# Reading an Interface One Change at a Time: A Minibinder on a Rieske Domain

The target is a Rieske domain-containing protein from Telmatospirillum, and the sequence used here may be one domain of it. Rieske domains typically hold an iron-sulfur cluster with Cys and His side chains.

Target sequence: MEEEGWLAVEHVRSHLVRGEQRWTGQVVPPGGNAIDILILALRSGLLAVRNRCPHRDVALLLGRLDETAGILECPSHGWELPLAGTELRGAPVIERDGKFFMGPHAFAG

The binder is a minibinder of 76 residues, built mostly from helices.

Starting design: SALLRRILANPPADQNALVVIVAEHFNYPSLSQIYDLYKSGKISRREYRRLKREYRRLRRAERRFWRRVERILFGQ

This is the structural model for those sequences.
Amino acid sequence: MEEEGWLAVEHVRSHLVRGEQRWTGQVVPPGGNAIDILILALRSGLLAVRNRCPHRDVALLLGRLDETAGILECPSHGWELPLAGTELRGAPVIERDGKFFMGPHAFAG
Amino acid sequence: SALLRRILANPPADQNALVVIVAEHFNYPSLSQIYDLYKSGKISRREYRRLKREYRRLRRAERRFWRRVERILFGQ
Repeated sequence: MEEEGWLAVEHVRSHLVRGEQRWTGQVVPPGGNAIDILILALRSGLLAVRNRCPHRDVALLLGRLDETAGILECPSHGWELPLAGTELRGAPVIERDGKFFMGPHAFAG
Repeated sequence: SALLRRILANPPADQNALVVIVAEHFNYPSLSQIYDLYKSGKISRREYRRLKREYRRLRRAERRFWRRVERILFGQ
């Protein structure tokens, strides 16, 4: 990735969750540990969030998405997590030649 | 229910494994899928409203099941 602060997403796996395209993968910030991320295919573009519920140690991959309301639900207890809220702090993602790159926003170390 | 008995007979290793089992069982269409059908003209406004009502009913059933499983496995 040629822009500064963008992180290549490693170990990308594609998932079709209730007909919605999603991906899981990892980013490794400079000097930091790997972070599991979830990539959502929104009408506005690709968005990465940490693939973990902030309230429980549960992955968000299978969470129900209400894109109109901008809400991702924790799949365990149904906690509503605003995509633009401070708990998820999503970062933009771009795809180039079948590879994903996450912007420097929320997870930059 | 049959799903609950199966879970209790062979408990999943962790909450993430349980999430997968429950999600596979409660595999009803997403709001995004229902909306896309309506916006593309494949279903009427009346059918769109009906599908949203069914979505809410199924989501309530799924949440009731989760509460029961959590009480039995985690909350006593």

How does it sit? Helix 2 of the binder lies along target loops: Gln15 rests on the target's Val58, the side chain of Asn16 hydrogen-bonds to the backbone of Ala59, and Val19 and Val20 cover Leu62. The loop after that helix approaches the target's Arg64 through Phe26 and Tyr28, and its Ser30 hydrogen-bonds to Glu20. At the start of helix 3, Leu31 lies against Asp66 and Gln33 reaches Arg18. Helix 4 supplies Arg59, Glu62, Arg63, Trp66 and Glu70, which meet a stretch of the target running from Glu73 to Gly78, along with Arg56 and Arg64.

The structures and the outcomes are all computed: each verdict comes from a model's scoring of a predicted interface, and no experiment has confirmed any of them.

## 1. A hydroxyl on Phe26

What happens if the binder's Phe26 gains a hydroxyl group? The candidate is F26Y. Phe26 sits in the loop after helix 2, where its backbone, not its ring, hydrogen-bonds to the target's Arg64.

The change is predicted to be tolerated, with binding about the same, and the parent sequence stays as it was. Tyr26 keeps the backbone hydrogen bond to Arg64, while elsewhere the binder's Tyr35 comes to rest on the target's Arg43. Probably little changes because the contact at this position belongs to the backbone, which both residues share.

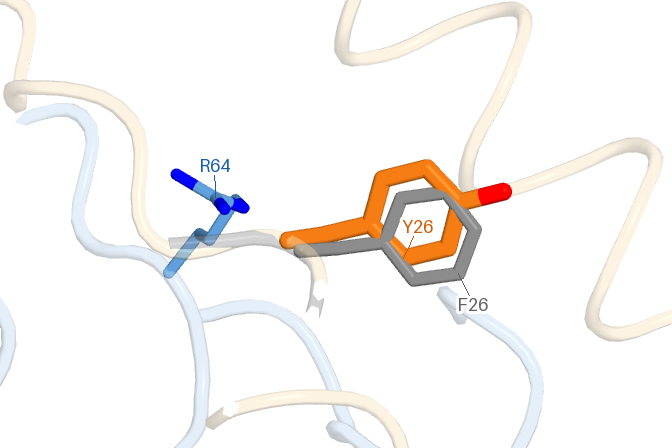
Close-up of F26Y with the target's Arg64; the old side chain is gray, the new one orange and the target's residues blue. Each close-up shows one of several predicted models, with close polar atoms joined by dashes; a bond that most other predictions lack is treated as absent in the text.

## 2. Arginine in place of Trp66

Can a long, charged side chain stand in for a broad aromatic one? The candidate is W66R, on helix 4. In the parent sequence, Trp66 rests on the target's Ser76, and its side chain hydrogen-bonds to the backbone of Pro75.

The change is predicted to be strongly damaging, so Trp66 stays. The model no longer finds a placement it trusts, which leaves no new contacts to read. A likely reason is that arginine lacks the wide aromatic surface that tryptophan lays on the target here.

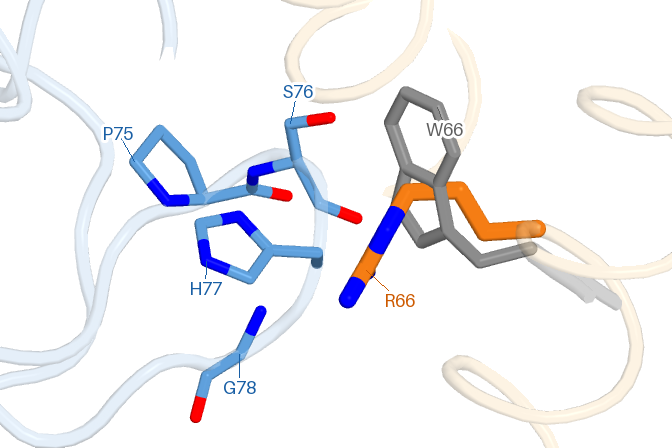
Close-up of W66R, the variant laid onto the earlier design's pose, with the target's Pro75, Ser76, His77 and Gly78.

## 3. Arg59 without its charge

Does Arg59 matter for its charge, or would a greasy side chain serve? The candidate is R59L, also on helix 4. Arg59 lies along the target's Glu73 and forms a salt bridge with it.

R59L is a far poorer predicted binder, and the parent sequence is kept. Again the model reaches no dependable placement. Leucine cannot pair with an acidic residue, so losing the positive charge beside Glu73 is the probable cause.

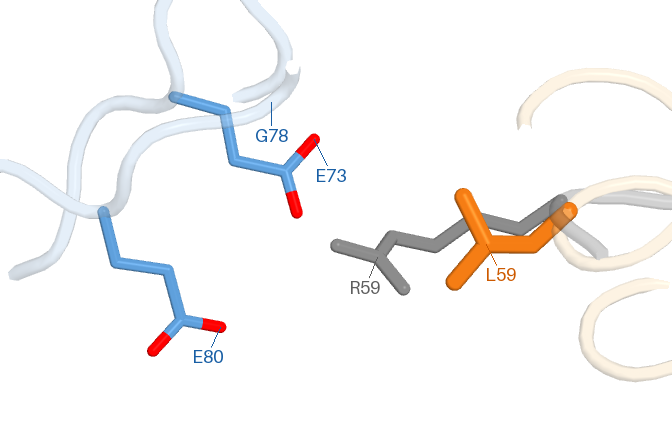
Close-up of R59L, the variant laid onto the earlier design's pose, with the target's Glu73, Gly78 and Glu80.

## 4. A greasy side chain at position 33

Is a hydrogen bond always worth keeping? The candidate is Q33I, on helix 3. The side chain of Gln33 hydrogen-bonds to the backbone of the target's Arg18, and isoleucine would have to give that up.

The change is computed to be favorable, so Q33I is carried forward and the parent sequence now has Ile33. The new side chain rests on the target's Gly19. Nearby, Ser30 now touches Glu20, and Glu70 on helix 4 touches His77. Perhaps nonpolar contact with Gly19 suits this spot better than a polar side chain does.

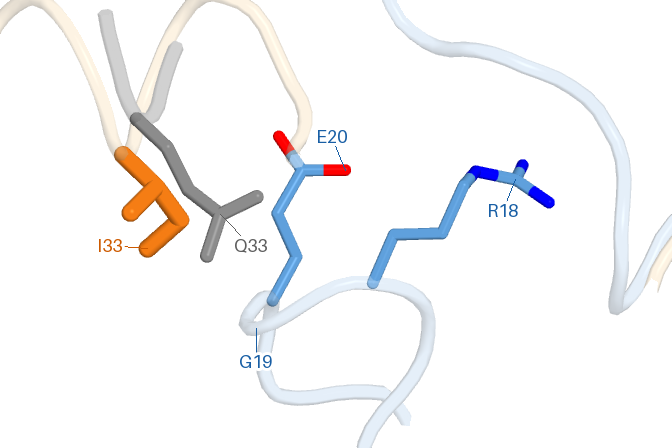
Close-up of Q33I with the target's Arg18, Gly19 and Glu20.

## 5. A charge on the last residue

Could the very end of the chain take part? The candidate is Q76E. Gln76 is the binder's final residue, in a loop after helix 4, and it has no steady contact with the target.

Q76E is a better predicted binder, and it joins the parent sequence. Glu76 forms a salt bridge with the target's Arg56. The attraction of opposite charges is the likely gain, at a position that contributed nothing steady before.

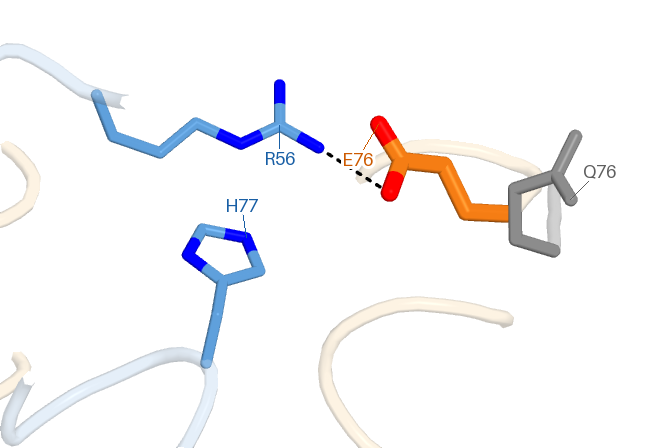
Close-up of Q76E with the target's Arg56 and His77.

## 6. A charge on Gln15

If one new glutamate can find a partner, can another? The candidate is Q15E, on helix 2, where Gln15 rests on the target's Val58.

This change is predicted to diminish binding by a large margin, so Gln15 stays in the parent sequence. Glu15 ends up with no steady contact with the target at all. One possible reason is charge: the binder already places Glu70 and Glu76 in this region, and a third acidic residue may be repelled by them.

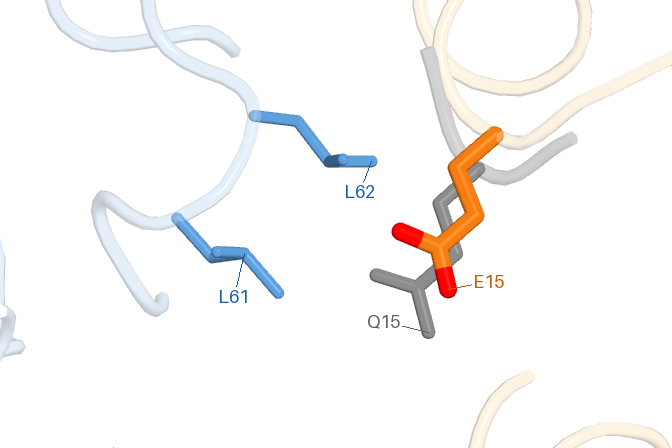
Close-up of Q15E, the old binder laid onto the new pose, with the target's Leu61 and Leu62.

## 7. A smaller residue 31 and a reversed charge at 76

What if two edges of the interface change together? This candidate combines L31A, at the start of helix 3, with E76K, at the chain's end. Leu31 rests on the target's Asp66, and Glu76 holds its salt bridge with Arg56.

The pair is computed to be strongly unfavorable, and neither change is kept. Ala31 still touches Asp66, but Lys76 puts a positive charge close to the positive Arg56. The surroundings shift too: Ser30 loses its hydrogen bond to the backbone of Arg18, and Ser32 trades its contacts with Glu20 for a hydrogen bond to the backbone of Glu67. Repulsion at position 76 probably contributes, but the share of each change cannot be separated.

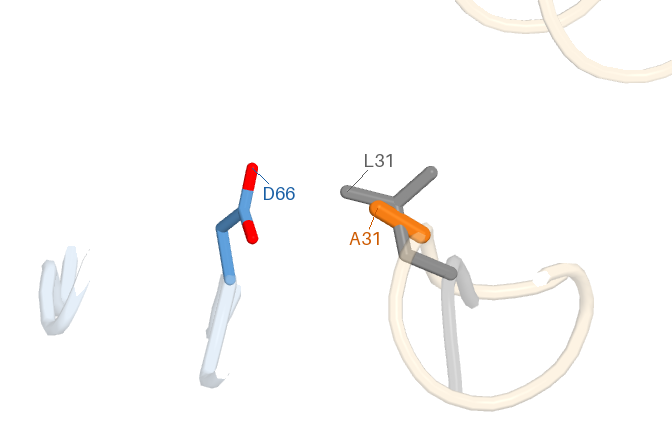
Close-up of L31A with the target's Asp66.

## 8. Arg63 reduced to glycine

How much does the side chain of Arg63 do? The candidate is R63G, on helix 4. Arg63 hydrogen-bonds to the backbone of the target's Ser76 and His77 and rests against Gly78.

Removing it is predicted to be highly damaging, so Arg63 remains. Gly63 makes no steady contact with the target. Tyr28 also loses its backbone hydrogen bond to Arg64, Leu31 leaves Asp66, and the binder's Arg59 comes close to the target's Arg64, which has the same charge. The simplest inference is that glycine has no side chain to replace what Arg63 was doing.

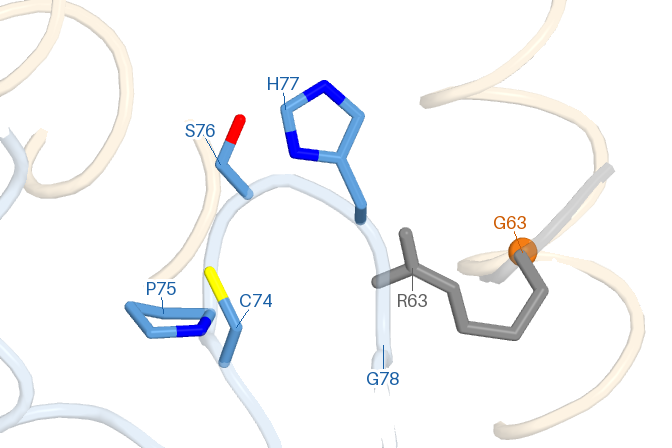
Close-up of R63G with the target's Cys74, Pro75, Ser76, His77 and Gly78.

## 9. Another aromatic at 66, with a tyrosine at 13

Would a different aromatic ring satisfy position 66? This candidate pairs W66F with A13Y. Trp66 keeps its hydrogen bond to the backbone of Pro75 and its contact with Ser76, while Ala13, in the loop before helix 2, has no steady target contact.

Together they make a much poorer predicted binder, and the parent sequence is unchanged. No reliable placement emerges for either new residue. Phenylalanine is smaller than tryptophan and its side chain cannot hydrogen-bond to Pro75, which may matter, but A13Y could share the blame.

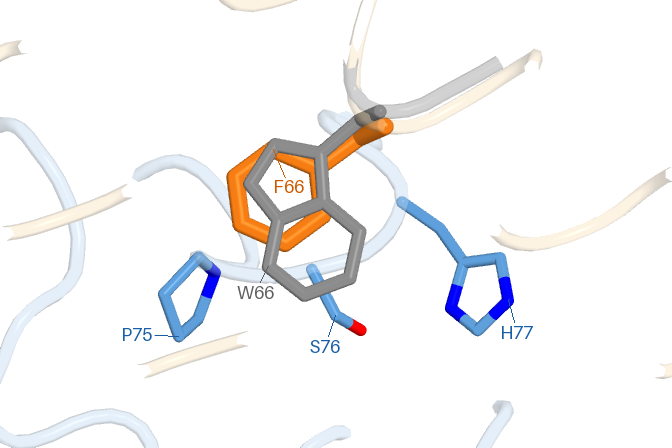
Close-up of W66F, the variant laid onto the earlier design's pose, with the target's Pro75, Ser76 and His77.

## 10. Trimming Ile33

Does position 33 need all of isoleucine? The candidate is I33V, which removes one carbon from a side chain that rests on the target's Gly19.

Binding is predicted to stay about the same, so the change is tolerated but not adopted. Val33 still rests on Gly19, and Ser30 gains a hydrogen bond between its own backbone and that of Arg18. Both side chains are branched and nonpolar, which probably explains why they are nearly interchangeable.

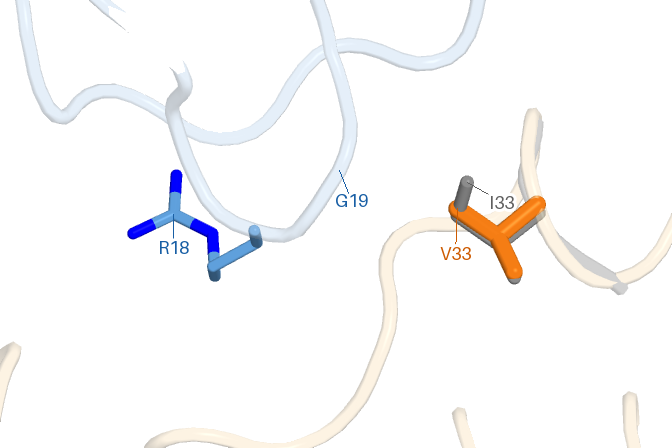
Close-up of I33V with the target's Arg18 and Gly19.

## 11. Tyrosine at 66

What about an aromatic that also carries a polar group? The candidate is W66Y, tested alone, against the same Trp66 contacts with Pro75 and Ser76.

W66Y is predicted to weaken binding greatly, and tryptophan stays. Tyr66 still rests on Ser76, but the hydrogen bond to the backbone of Pro75 is gone and the whole binder shifts. Val19 loses Ser76, Ser30 loses the backbone of Arg18, and Ser32 no longer lies against Glu20. Tyrosine's smaller ring probably fails to fill the same space.

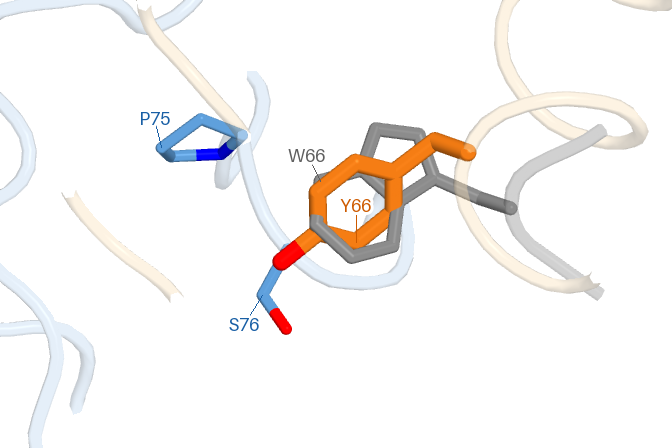
Close-up of W66Y with the target's Pro75 and Ser76.

## 12. One more methyl on Ser30

Can a change as small as one methyl group matter? The candidate is S30T, in the loop before helix 3. The side chain of Ser30 hydrogen-bonds to the backbone of the target's Arg18, and the residue also rests against Glu20.

The change is computed to be very unfavorable, and Ser30 is retained. Thr30 touches both Arg18 and Glu20 and hydrogen-bonds to Glu20, but it loses the bond to Arg18's backbone. Ser32 also leaves Glu20 for the backbone of Glu67, and the binder's Asp36 gains a salt bridge with Arg43. The added bulk may disturb a snug fit, though these contacts alone do not fully account for so large a drop.

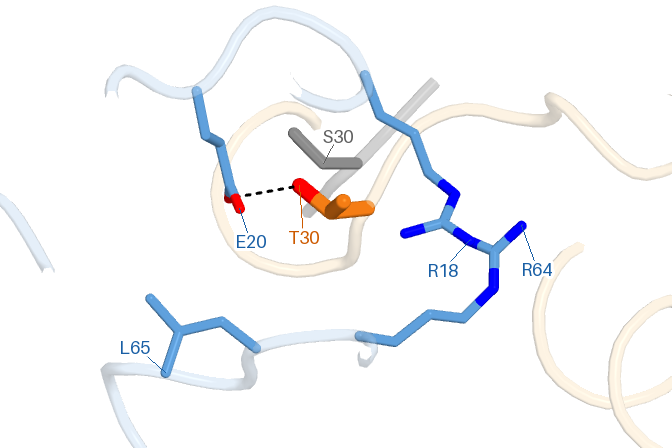
Close-up of S30T with the target's Arg18, Glu20, Arg64 and Leu65.

## 13. Tyrosine at 59

Could an aromatic side chain do the work of Arg59? The candidate is R59Y. In the current parent sequence, Arg59 rests on Glu73 and forms salt bridges with both Glu73 and Glu80 of the target.

R59Y is predicted to be severely damaging, so arginine stays. The model offers no trustworthy placement for Tyr59. Like leucine, tyrosine brings no positive charge to set against the two acidic residues, and that is the likely problem.

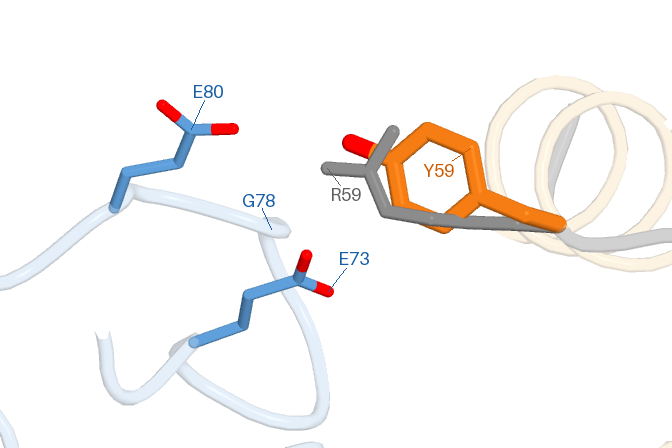
Close-up of R59Y, the variant laid onto the earlier design's pose, with the target's Glu73, Gly78 and Glu80.

## 14. More bulk at Ala23

Is there room to grow where contact is light? The candidate is A23I, on helix 2. Ala23 only grazes the target's Arg18 and Leu62, so a larger nonpolar side chain might cover more surface, or might not fit.

The change is predicted to diminish binding sharply, and Ala23 is kept. The predicted complex loses its dependable arrangement, so there are no new contacts to interpret. Isoleucine is considerably larger than alanine, and a shortage of space is a reasonable guess.

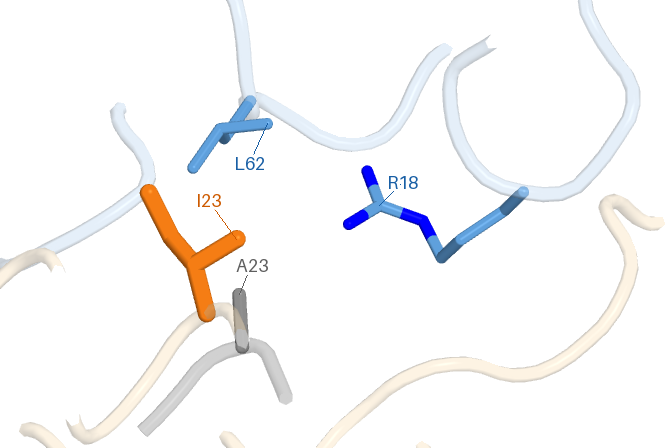
Close-up of A23I, the variant laid onto the earlier design's pose, with the target's Arg18 and Leu62.

## 15. Gln15 and Glu70 changed together

What if a charge is added at one position and removed at another? This candidate combines Q15E on helix 2 with E70Q on helix 4. Gln15 rests on the target's Val58, while Glu70 hydrogen-bonds to His77 and lies against it.

The pair is predicted to boost binding, and both changes enter the parent sequence. Glu15 now forms a salt bridge with Arg56, hydrogen-bonds to Ser76 and touches Val58. Gln70 hydrogen-bonds to both the side chain and the backbone of Ser76 and still rests on His77. Q15E alone was strongly unfavorable in this same parent sequence, so its benefit appears to depend on E70Q, perhaps because one fewer negative charge sits nearby. E70Q alone is untested.

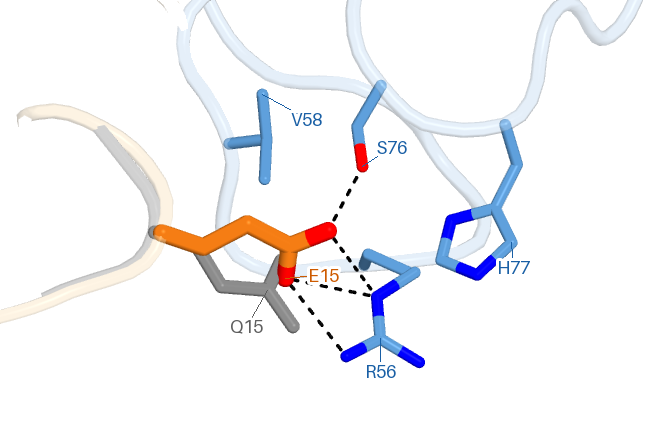
Close-up of Q15E with the target's Arg56, Val58, Ser76 and His77.

## 16. Charges at 26 and 31

Can two nonpolar positions near charged target residues become charged themselves? This candidate joins F26D to L31R. Phe26 hydrogen-bonds to Arg64 through its backbone, and Leu31 rests on Asp66.

The combination is a far poorer predicted binder, and neither change is adopted. The model settles on no reliable placement for Asp26 or Arg31. Each new charge is opposite to that of its target neighbor, so simple attraction would suggest a gain. The contacts do not explain the loss, nor do they show which change causes it.

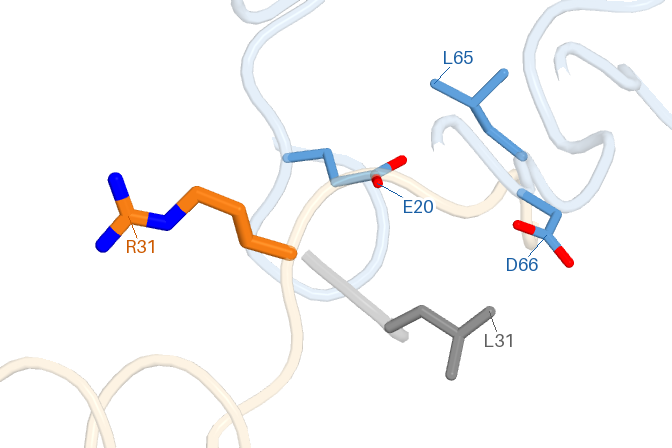
Close-up of L31R, the variant laid onto the earlier design's pose, with the target's Glu20, Leu65 and Asp66.

## 17. Histidine at 32

Would a larger polar side chain improve on Ser32? The candidate is S32H, at the start of helix 3, where Ser32 hydrogen-bonds to the target's Glu20 and rests against it.

S32H is predicted to be strongly damaging, so serine stays. His32 does find contacts: it touches Glu20 and Leu65 and hydrogen-bonds to Leu65's backbone. Yet Leu31 loses Asp66 and Tyr35 loses Arg43. The larger ring may be displacing its neighbors.

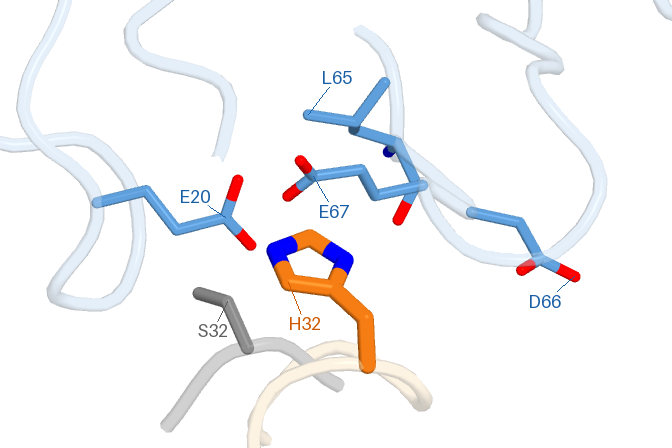
Close-up of S32H with the target's Glu20, Leu65, Asp66 and Glu67.

## The final design

The overall best is the parent sequence that emerged from candidate 15. It differs from the starting design by Q33I, Q76E, Q15E and E70Q, and it is a far better predicted binder.

Final design: SALLRRILANPPADENALVVIVAEHFNYPSLSIIYDLYKSGKISRREYRRLKREYRRLRRAERRFWRRVQRILFGE

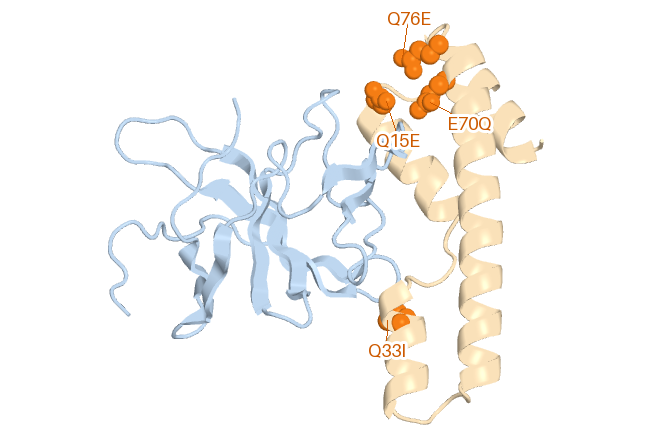
The whole final complex, with the target pale blue, the binder pale orange, and the side chains that differ from the start shown as orange spheres.

## What this target wants from a binder

The predictions favor a helix 4 that presents specific side chains to the stretch from Glu73 to Gly78. Position 59 calls for a positive charge facing Glu73 and Glu80; neither leucine nor tyrosine serves. Position 66 calls for tryptophan: arginine and tyrosine each fail alone, and phenylalanine fails alongside A13Y. Position 63 favors arginine over glycine, the only alternative tried.

Around the target's Arg56, the predictions favor negative charge, but in the right arrangement. Glu76 helps, and Glu15 helps when residue 70 is glutamine rather than glutamate. A lysine at 76 is best avoided, though its test also included L31A.

Where the binder meets Arg18, Gly19 and Glu20, fit seems to matter. Position 33 prefers a branched nonpolar side chain, with isoleucine and valine about equal. Positions 30 and 32 favor serine over the larger residues tried, and position 23 favors alanine over isoleucine. Position 26 accepts phenylalanine or tyrosine, as its contact comes from the backbone. Leucine is the safer choice at 31, but both of its replacements were tested with other changes, so that lesson stays tentative.

Asn16, Val19, Val20, Tyr28 and Glu62 also touch the target in the final model. None was varied, so their importance is open. The broader lesson is to match charge with opposite charge, check what other charges sit nearby, and add bulk only where there appears to be room.